# Minibinder designs against a Cyanophyceae transposase

The target was a transposase from Cyanophyceae, possibly a single domain of it.

Target sequence: MYSCQQVLVNKNPELIAILTFLCEQSHKLANMGIYYARQLYFKSQKGISKYDLEKVYKHNYHYKVLYSQAAQQILRTVAESFRSYYGLIIAYSEGKISDKLRIPNYIKKGGMATVSYPSQALKLKGYRIIVPLGNTCKRWFCIDSLLIPMPSNLDFLSVKELRILPKNRCFYWEFVYKRSSI

Starting minibinder: RFIYDSDEDSIVFKPNPTLDDLLNIFRNFFYFLRRYFRYRDDDDDRREILSPFLSFLFSLFRRFLRDR

Structure prediction before any mutation:
């Protein structure tokens, strides 16, 4: 059972610049993945497999700007959305559902997209989490990493994902964590 | 919602930035502006993006002068 907790990112202009850059790169990479999956589907009548986008784009500039595991997560999310669509189209053609869903479409131009870090990319240092950055981002801003406070109500080992969520002209840290069933 | 102590630094900066580091950031900023202005038609969006990035450049420049 997974739950989410959001923490508003404070008014640090330097941090806002970094998060804006990361989320813009996520947007571009996601749309490149969507483009590939759509072209494969419409022109070759083939569905994308789970990891195909990582193989196609691992040398791409936008992929290399992000921390590798964050870039992988973006492309996996795109692939999963298309694979879900393929399943729904089959169900529709078999009469098991009445509403035909649309193929995943591009994220709006000029925007930002979520950046997600799987828990294995994160390290705890005291009461703060080290959030890694890709080498290109580090050179771009002359920085090493980001530090965020570990929420005192959560166990670090229960955290499954950390997200940078661009929302309402603000940013949020979103913690995805597993609740104890006991 | 949980509230954090706002005094904590969220950014780990590269120690001892060089002149090359500053020039690289300036070059990247220039290329970012060219690409950004080419595809945007709203002046408010331009100012919103520029202010945080300009603040970052000034912060790095201050650190460069202090550390070197």

All structures and outcomes here were predicted computationally, and none was tested by experiment.

## The second strand and the helical face

D9V/S10K, in the binder's second strand, gave a better predicted binder than the start. Asp9 had only grazed the target, whereas Val9 settled against its Leu15, Ile148 and Trp173, a hydrophobic patch that plausibly suits valine better than a carboxylate. Lys10 kept serine's backbone hydrogen bond to target Leu147 and laid its side chain along Leu147 and the like-charged Arg128. Neither substitution could be credited alone, and both were carried forward.

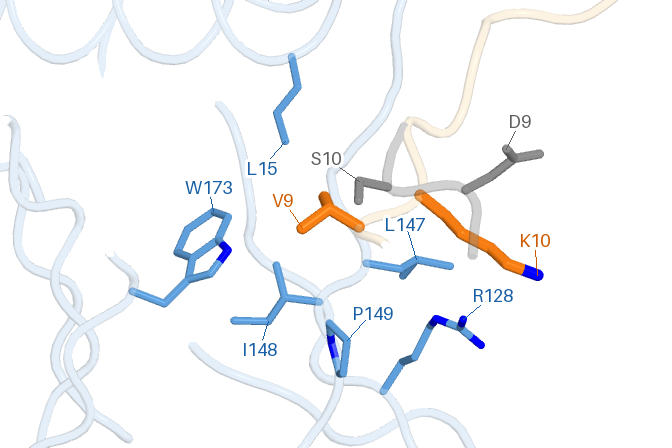
D9V/S10K near target Leu15, Arg128 and Leu147, with the old binder overlaid on the new pose, old side chains gray, new ones orange and target residues blue. These views use one predicted model apiece and draw its polar contacts as dashes; the text follows the consensus of the predictions, so the two can differ.

K10F/I11N/F32K was far less likely to bind, by the model, than the best design so far. No reliable pose emerged. Binder Ile11 had rested among target Glu14, Leu15, Ile18, Ile143 and Leu146, and Phe32, in the first helix, against Phe21, Glu24 and Trp140. Putting polar groups into both largely hydrophobic sites probably hurt, though Phe10 may have contributed.

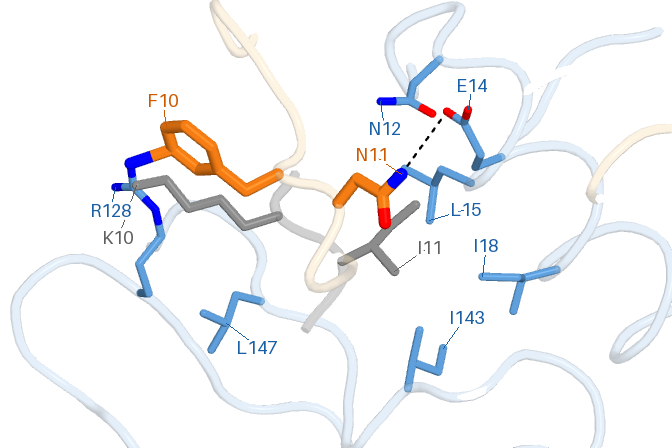
K10F/I11N near target Leu15, Ile18, Arg128 and Leu147.

L60A, in the second helix, was predicted to be harmless but no improvement, and was not kept. Alanine lost leucine's contact with target Cys142, and binder Ser59 lost its hydrogen bond to target Glu14. Both interactions appeared dispensable.

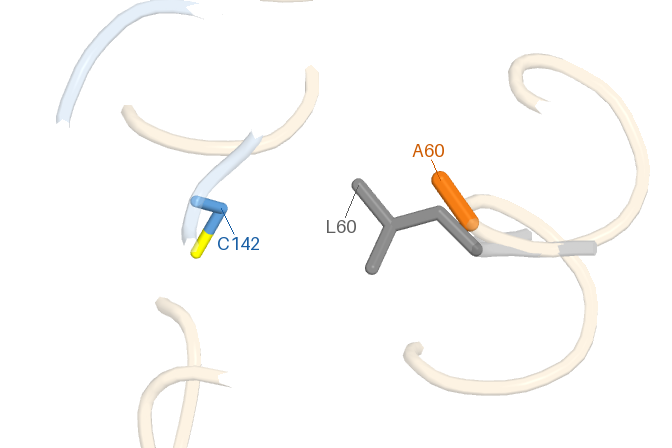
L60A beside target Cys142.

## Position 10 and the target's Arg128

K10D/R63H made a poorer predicted binder. Binder Asp10 replaced the like-charge pairing with a salt bridge to target Arg128 and kept the backbone bond to Leu147. Position 63, in the second helix, had no lasting target contact with either side chain. The contacts did not explain the decline.

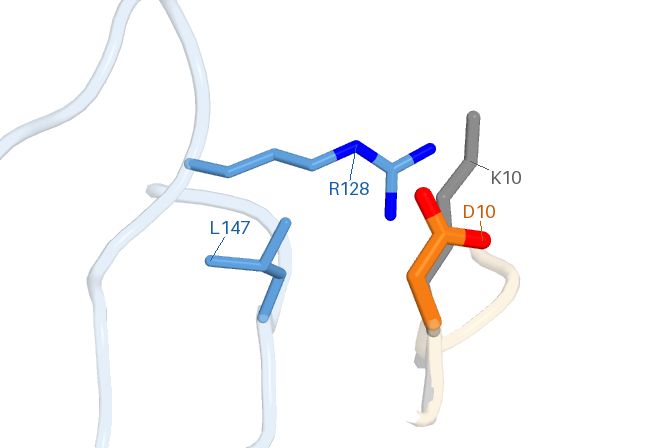
K10D with target Arg128 and Leu147.

K10E/F29W/R40Q was also predicted to be harmful. Binder Glu10 formed the same salt bridge, but Trp29, in the first helix, lost phenylalanine's contacts with target Trp140 and Phe141, perhaps because the larger ring did not fit. In the following loop, Gln40 gave up arginine's faint contact with target Gly110. Whichever substitution was responsible, pairing charges with Arg128 did not compensate.

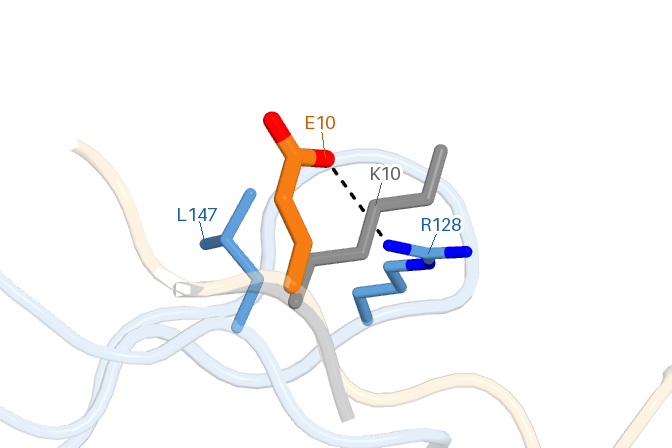
K10E with target Arg128 and Leu147.

## Side chains of the two helices

I49Y/F56R, both in the second helix, left predicted binding about unchanged. The pose shifted, and where binder Ile49 had touched target Thr20, tyrosine met Lys11 and Pro13. Arg56 traded phenylalanine's contacts with target Ile18 and Phe141 for contact with Pro13 and a salt bridge to Glu14. Binder Asn28 gained interactions while the second strand lost some, so gains and losses may have cancelled. The pair was not adopted.

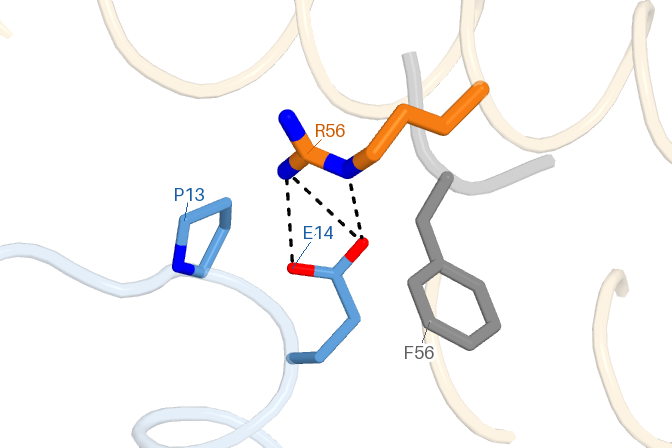
F56R near target Pro13 and Glu14, with the old binder overlaid on the new pose.

Y36F, in the first helix, was predicted to be helpful and was carried forward. The ring stayed against target Glu24 and now also reached Thr20, as did binder Phe53. Removing the hydroxyl may have let the helices sit closer to the target without burying a polar group.

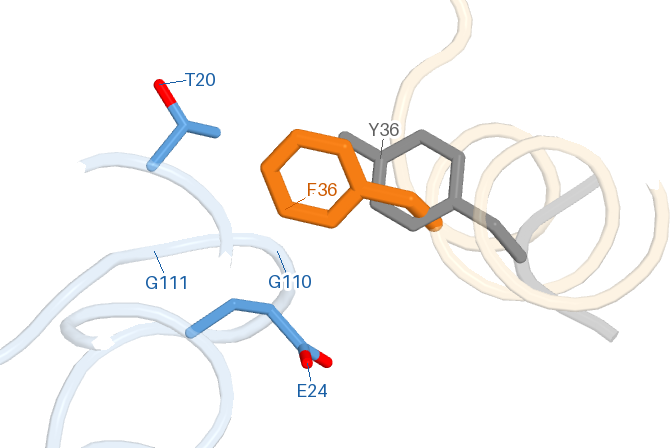
Y36F near target Thr20, Glu24, Gly110 and Gly111.

F32A produced a much poorer predicted binder. Alanine held none of the ring's contacts with target Phe21, Glu24 and Trp140. Binder Tyr31 picked up Trp140, but Phe29 came away from Trp140 and Phe141, and Phe36 from Thr20. This single substitution suggested that Phe32 anchored the first helix, consistent with the earlier design containing F32K.

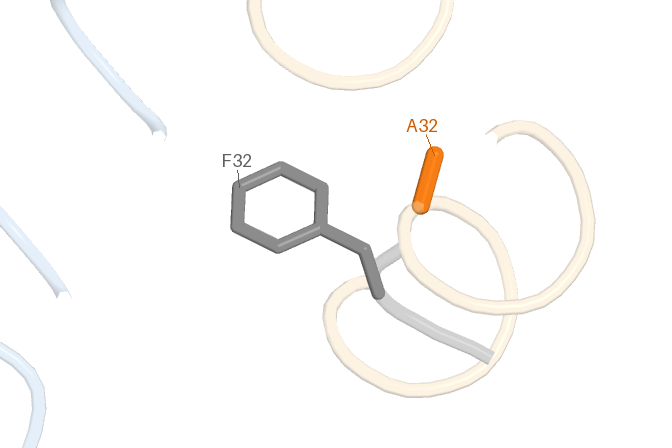
F32A, with the old binder overlaid on the new pose and no target residue close enough to draw.

## The binder's loops and neighboring positions

With F2L/D7P/F29M, the design was more likely to bind, by the model. Leu2, near the binder's N terminus, lost phenylalanine's marginal contact with target Tyr127. Pro7, in the turn between the strands, leaned on Tyr127, whereas aspartate had only brushed Asn10 and Pro149. Met29 preserved the contacts with target Trp140 and Phe141. Proline may have steadied the turn, and flexible methionine may have fitted the aromatic pair more easily, but their effects were not separated. All three were kept.

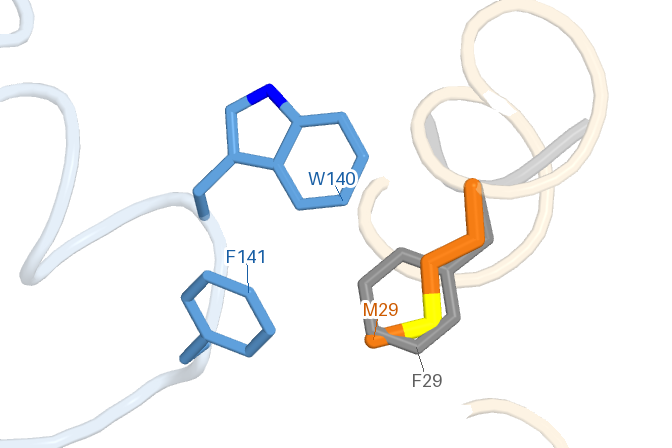
F29M against target Trp140 and Phe141.

E8L/R40E/P52L was predicted to be very harmful. Binder Leu8, in the turn, retained the backbone hydrogen bond to target Arg128. Glu40 reversed a charge and lost arginine's hydrogen bond to the backbone of target Gly110, which a carboxylate cannot donate. Leu52, in the second helix, kept proline's contacts with target Pro13 and Ile16 but not Ala17. The lost contacts were plausible causes, though no one substitution could be blamed.

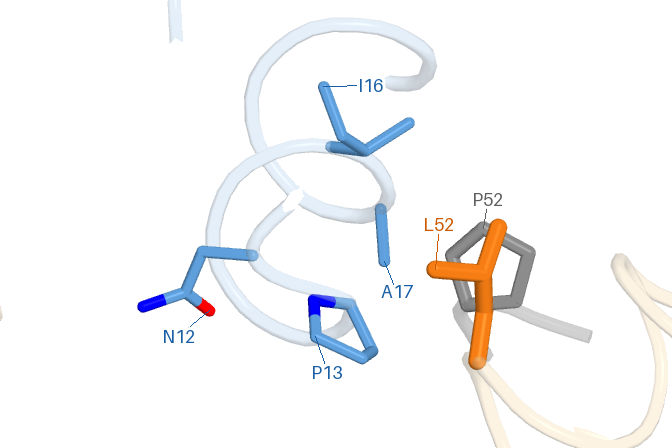
P52L near target Asn12, Pro13, Ile16 and Ala17.

## The strand pairing and the second helix

K10V gave a poorer predicted binder. Valine kept the backbone bond to target Leu147 and the contact with Arg128, and added side-chain contact with Leu147. Its strand neighbors also touched more of the target, while binder Phe56 left target Ala17. The contacts offered no clear explanation, but this isolated substitution showed that the model preferred lysine despite the nearby positive charge.

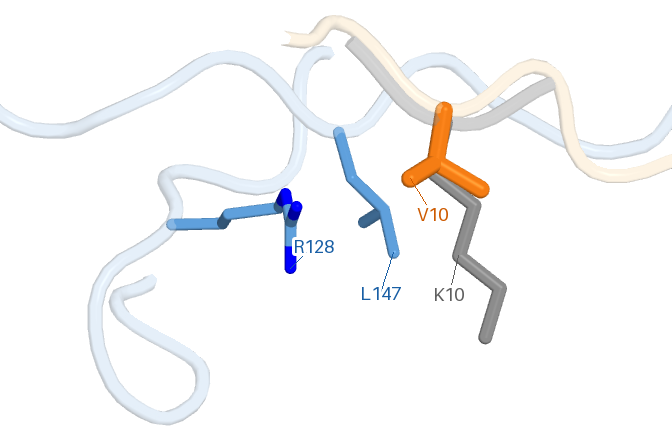
K10V with target Arg128 and Leu147.

P52R yielded a far better predicted binder and became the best design so far. Proline had touched target Pro13, Ile16 and Ala17, whereas arginine lay along Lys11 and Pro13 in a shifted pose. Binder Arg1 gained a salt bridge to target Asp144 and Tyr4 reached Glu14, while Glu8 lost its bond to Arg128 and the second strand shed some hydrophobic contacts. Arg52 itself formed no salt bridge, so the benefit may have come from the new seating. Removing a proline from the helix was not evidently sufficient, since the design with Leu52 had fared badly, albeit with other substitutions.

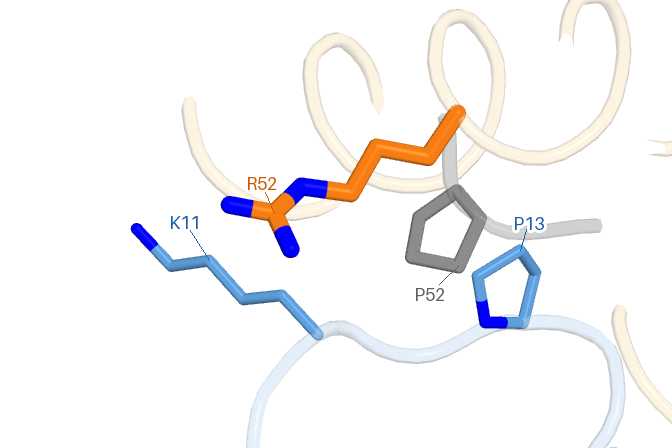
P52R near target Lys11 and Pro13, with the old binder overlaid on the new pose.

K10D/V12Q, in the second strand, was much less likely to bind, by the model. Binder Asp10 again formed a salt bridge with target Arg128. Gln12 kept valine's backbone bonds to target Asp144 and Ser145 and added contacts with Ser145 and Leu147. However, the pose moved, and binder Arg1 and Tyr4 lost their new partners. Giving up the arrangement reached with Arg52 may have outweighed the local gains.

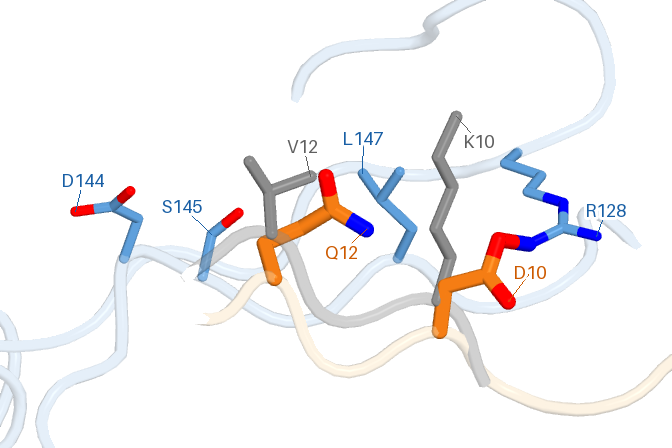
K10D/V12Q near target Arg128, Asp144, Ser145 and Leu147.

I49M was predicted to be neutral and was not retained. Methionine stayed on target Pro13 and exchanged Lys11 for Ile16, while a few contacts elsewhere lapsed. This second-helix position seemed to tolerate either hydrophobic shape.

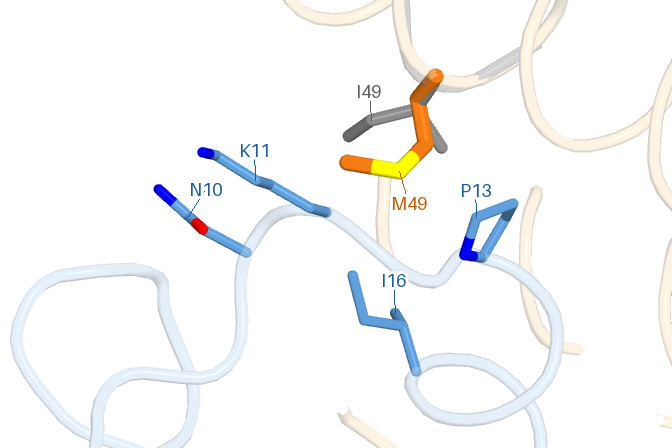
I49M near target Asn10, Lys11, Pro13 and Ile16.

V12I/I25Y/E48Y resulted in a poorer predicted binder. Binder Ile12 kept the strand's backbone bonds and added contacts with target Ser145 and Leu147. Tyr25, in the first helix, reached target Phe141 as well as Cys142. Tyr48, in the second, still touched target Lys11 but could not reproduce glutamate's salt bridge, and binder Asp41 lost its salt bridge to target Arg169. These electrostatic losses may have cost more than the larger side chains gained.

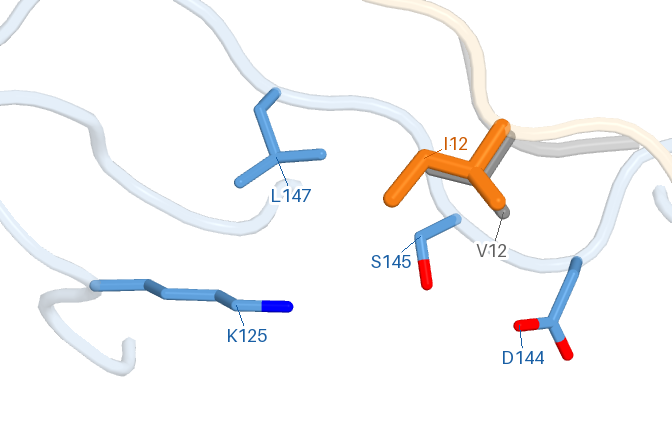
V12I near target Lys125, Asp144, Ser145 and Leu147.

## The interface as a whole

The best design overall was the one completed by P52R, carrying F2L/D7P/D9V/S10K/F29M/Y36F/P52R. It was a far better predicted binder than the start, with a confidently modelled interface.

Final sequence: RLIYDSPEVKIVFKPNPTLDDLLNIFRNMFYFLRRFFRYRDDDDDRREILSRFLSFLFSLFRRFLRDR

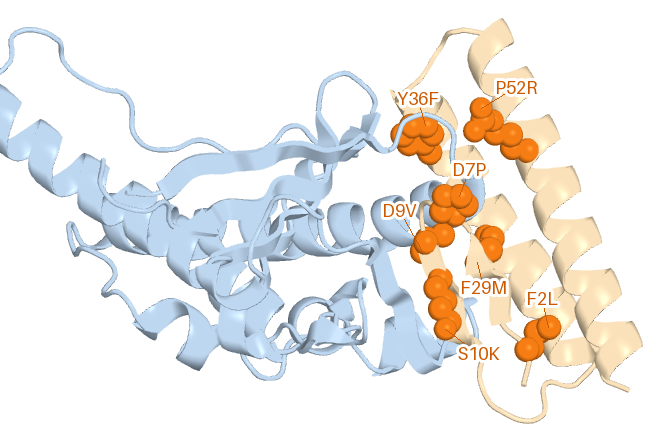
The final complex, with the target pale blue, the binder pale orange and side chains differing from the start as orange spheres.

The predictions favored a binder strand whose positions 10, 12 and 14 made backbone hydrogen bonds along the target's Cys142 to Leu147, with hydrophobic Val9 and Ile11 against target Leu15, Ile143 and Leu146. On the first helix, they favored a large aromatic at 32 facing target Phe21, Trp140 and Phe141, methionine at 29 within its winning combination, and phenylalanine over tyrosine at 36. They preferred lysine at binder position 10 and arginine at 52. Salt bridges completed the modelled interface, including binder Arg1 to target Asp144, Asp41 to Arg169 and Glu48 to Lys11. Binder positions 49 and 60 were tolerant.

The predictions argued most directly against shrinking binder Phe32 or placing valine at 10. Designs with an acid at 10, a polar residue at 11, tryptophan at 29, or replacements for Val12, Arg40 or Glu48 also fared worse, although each of those substitutions came with others.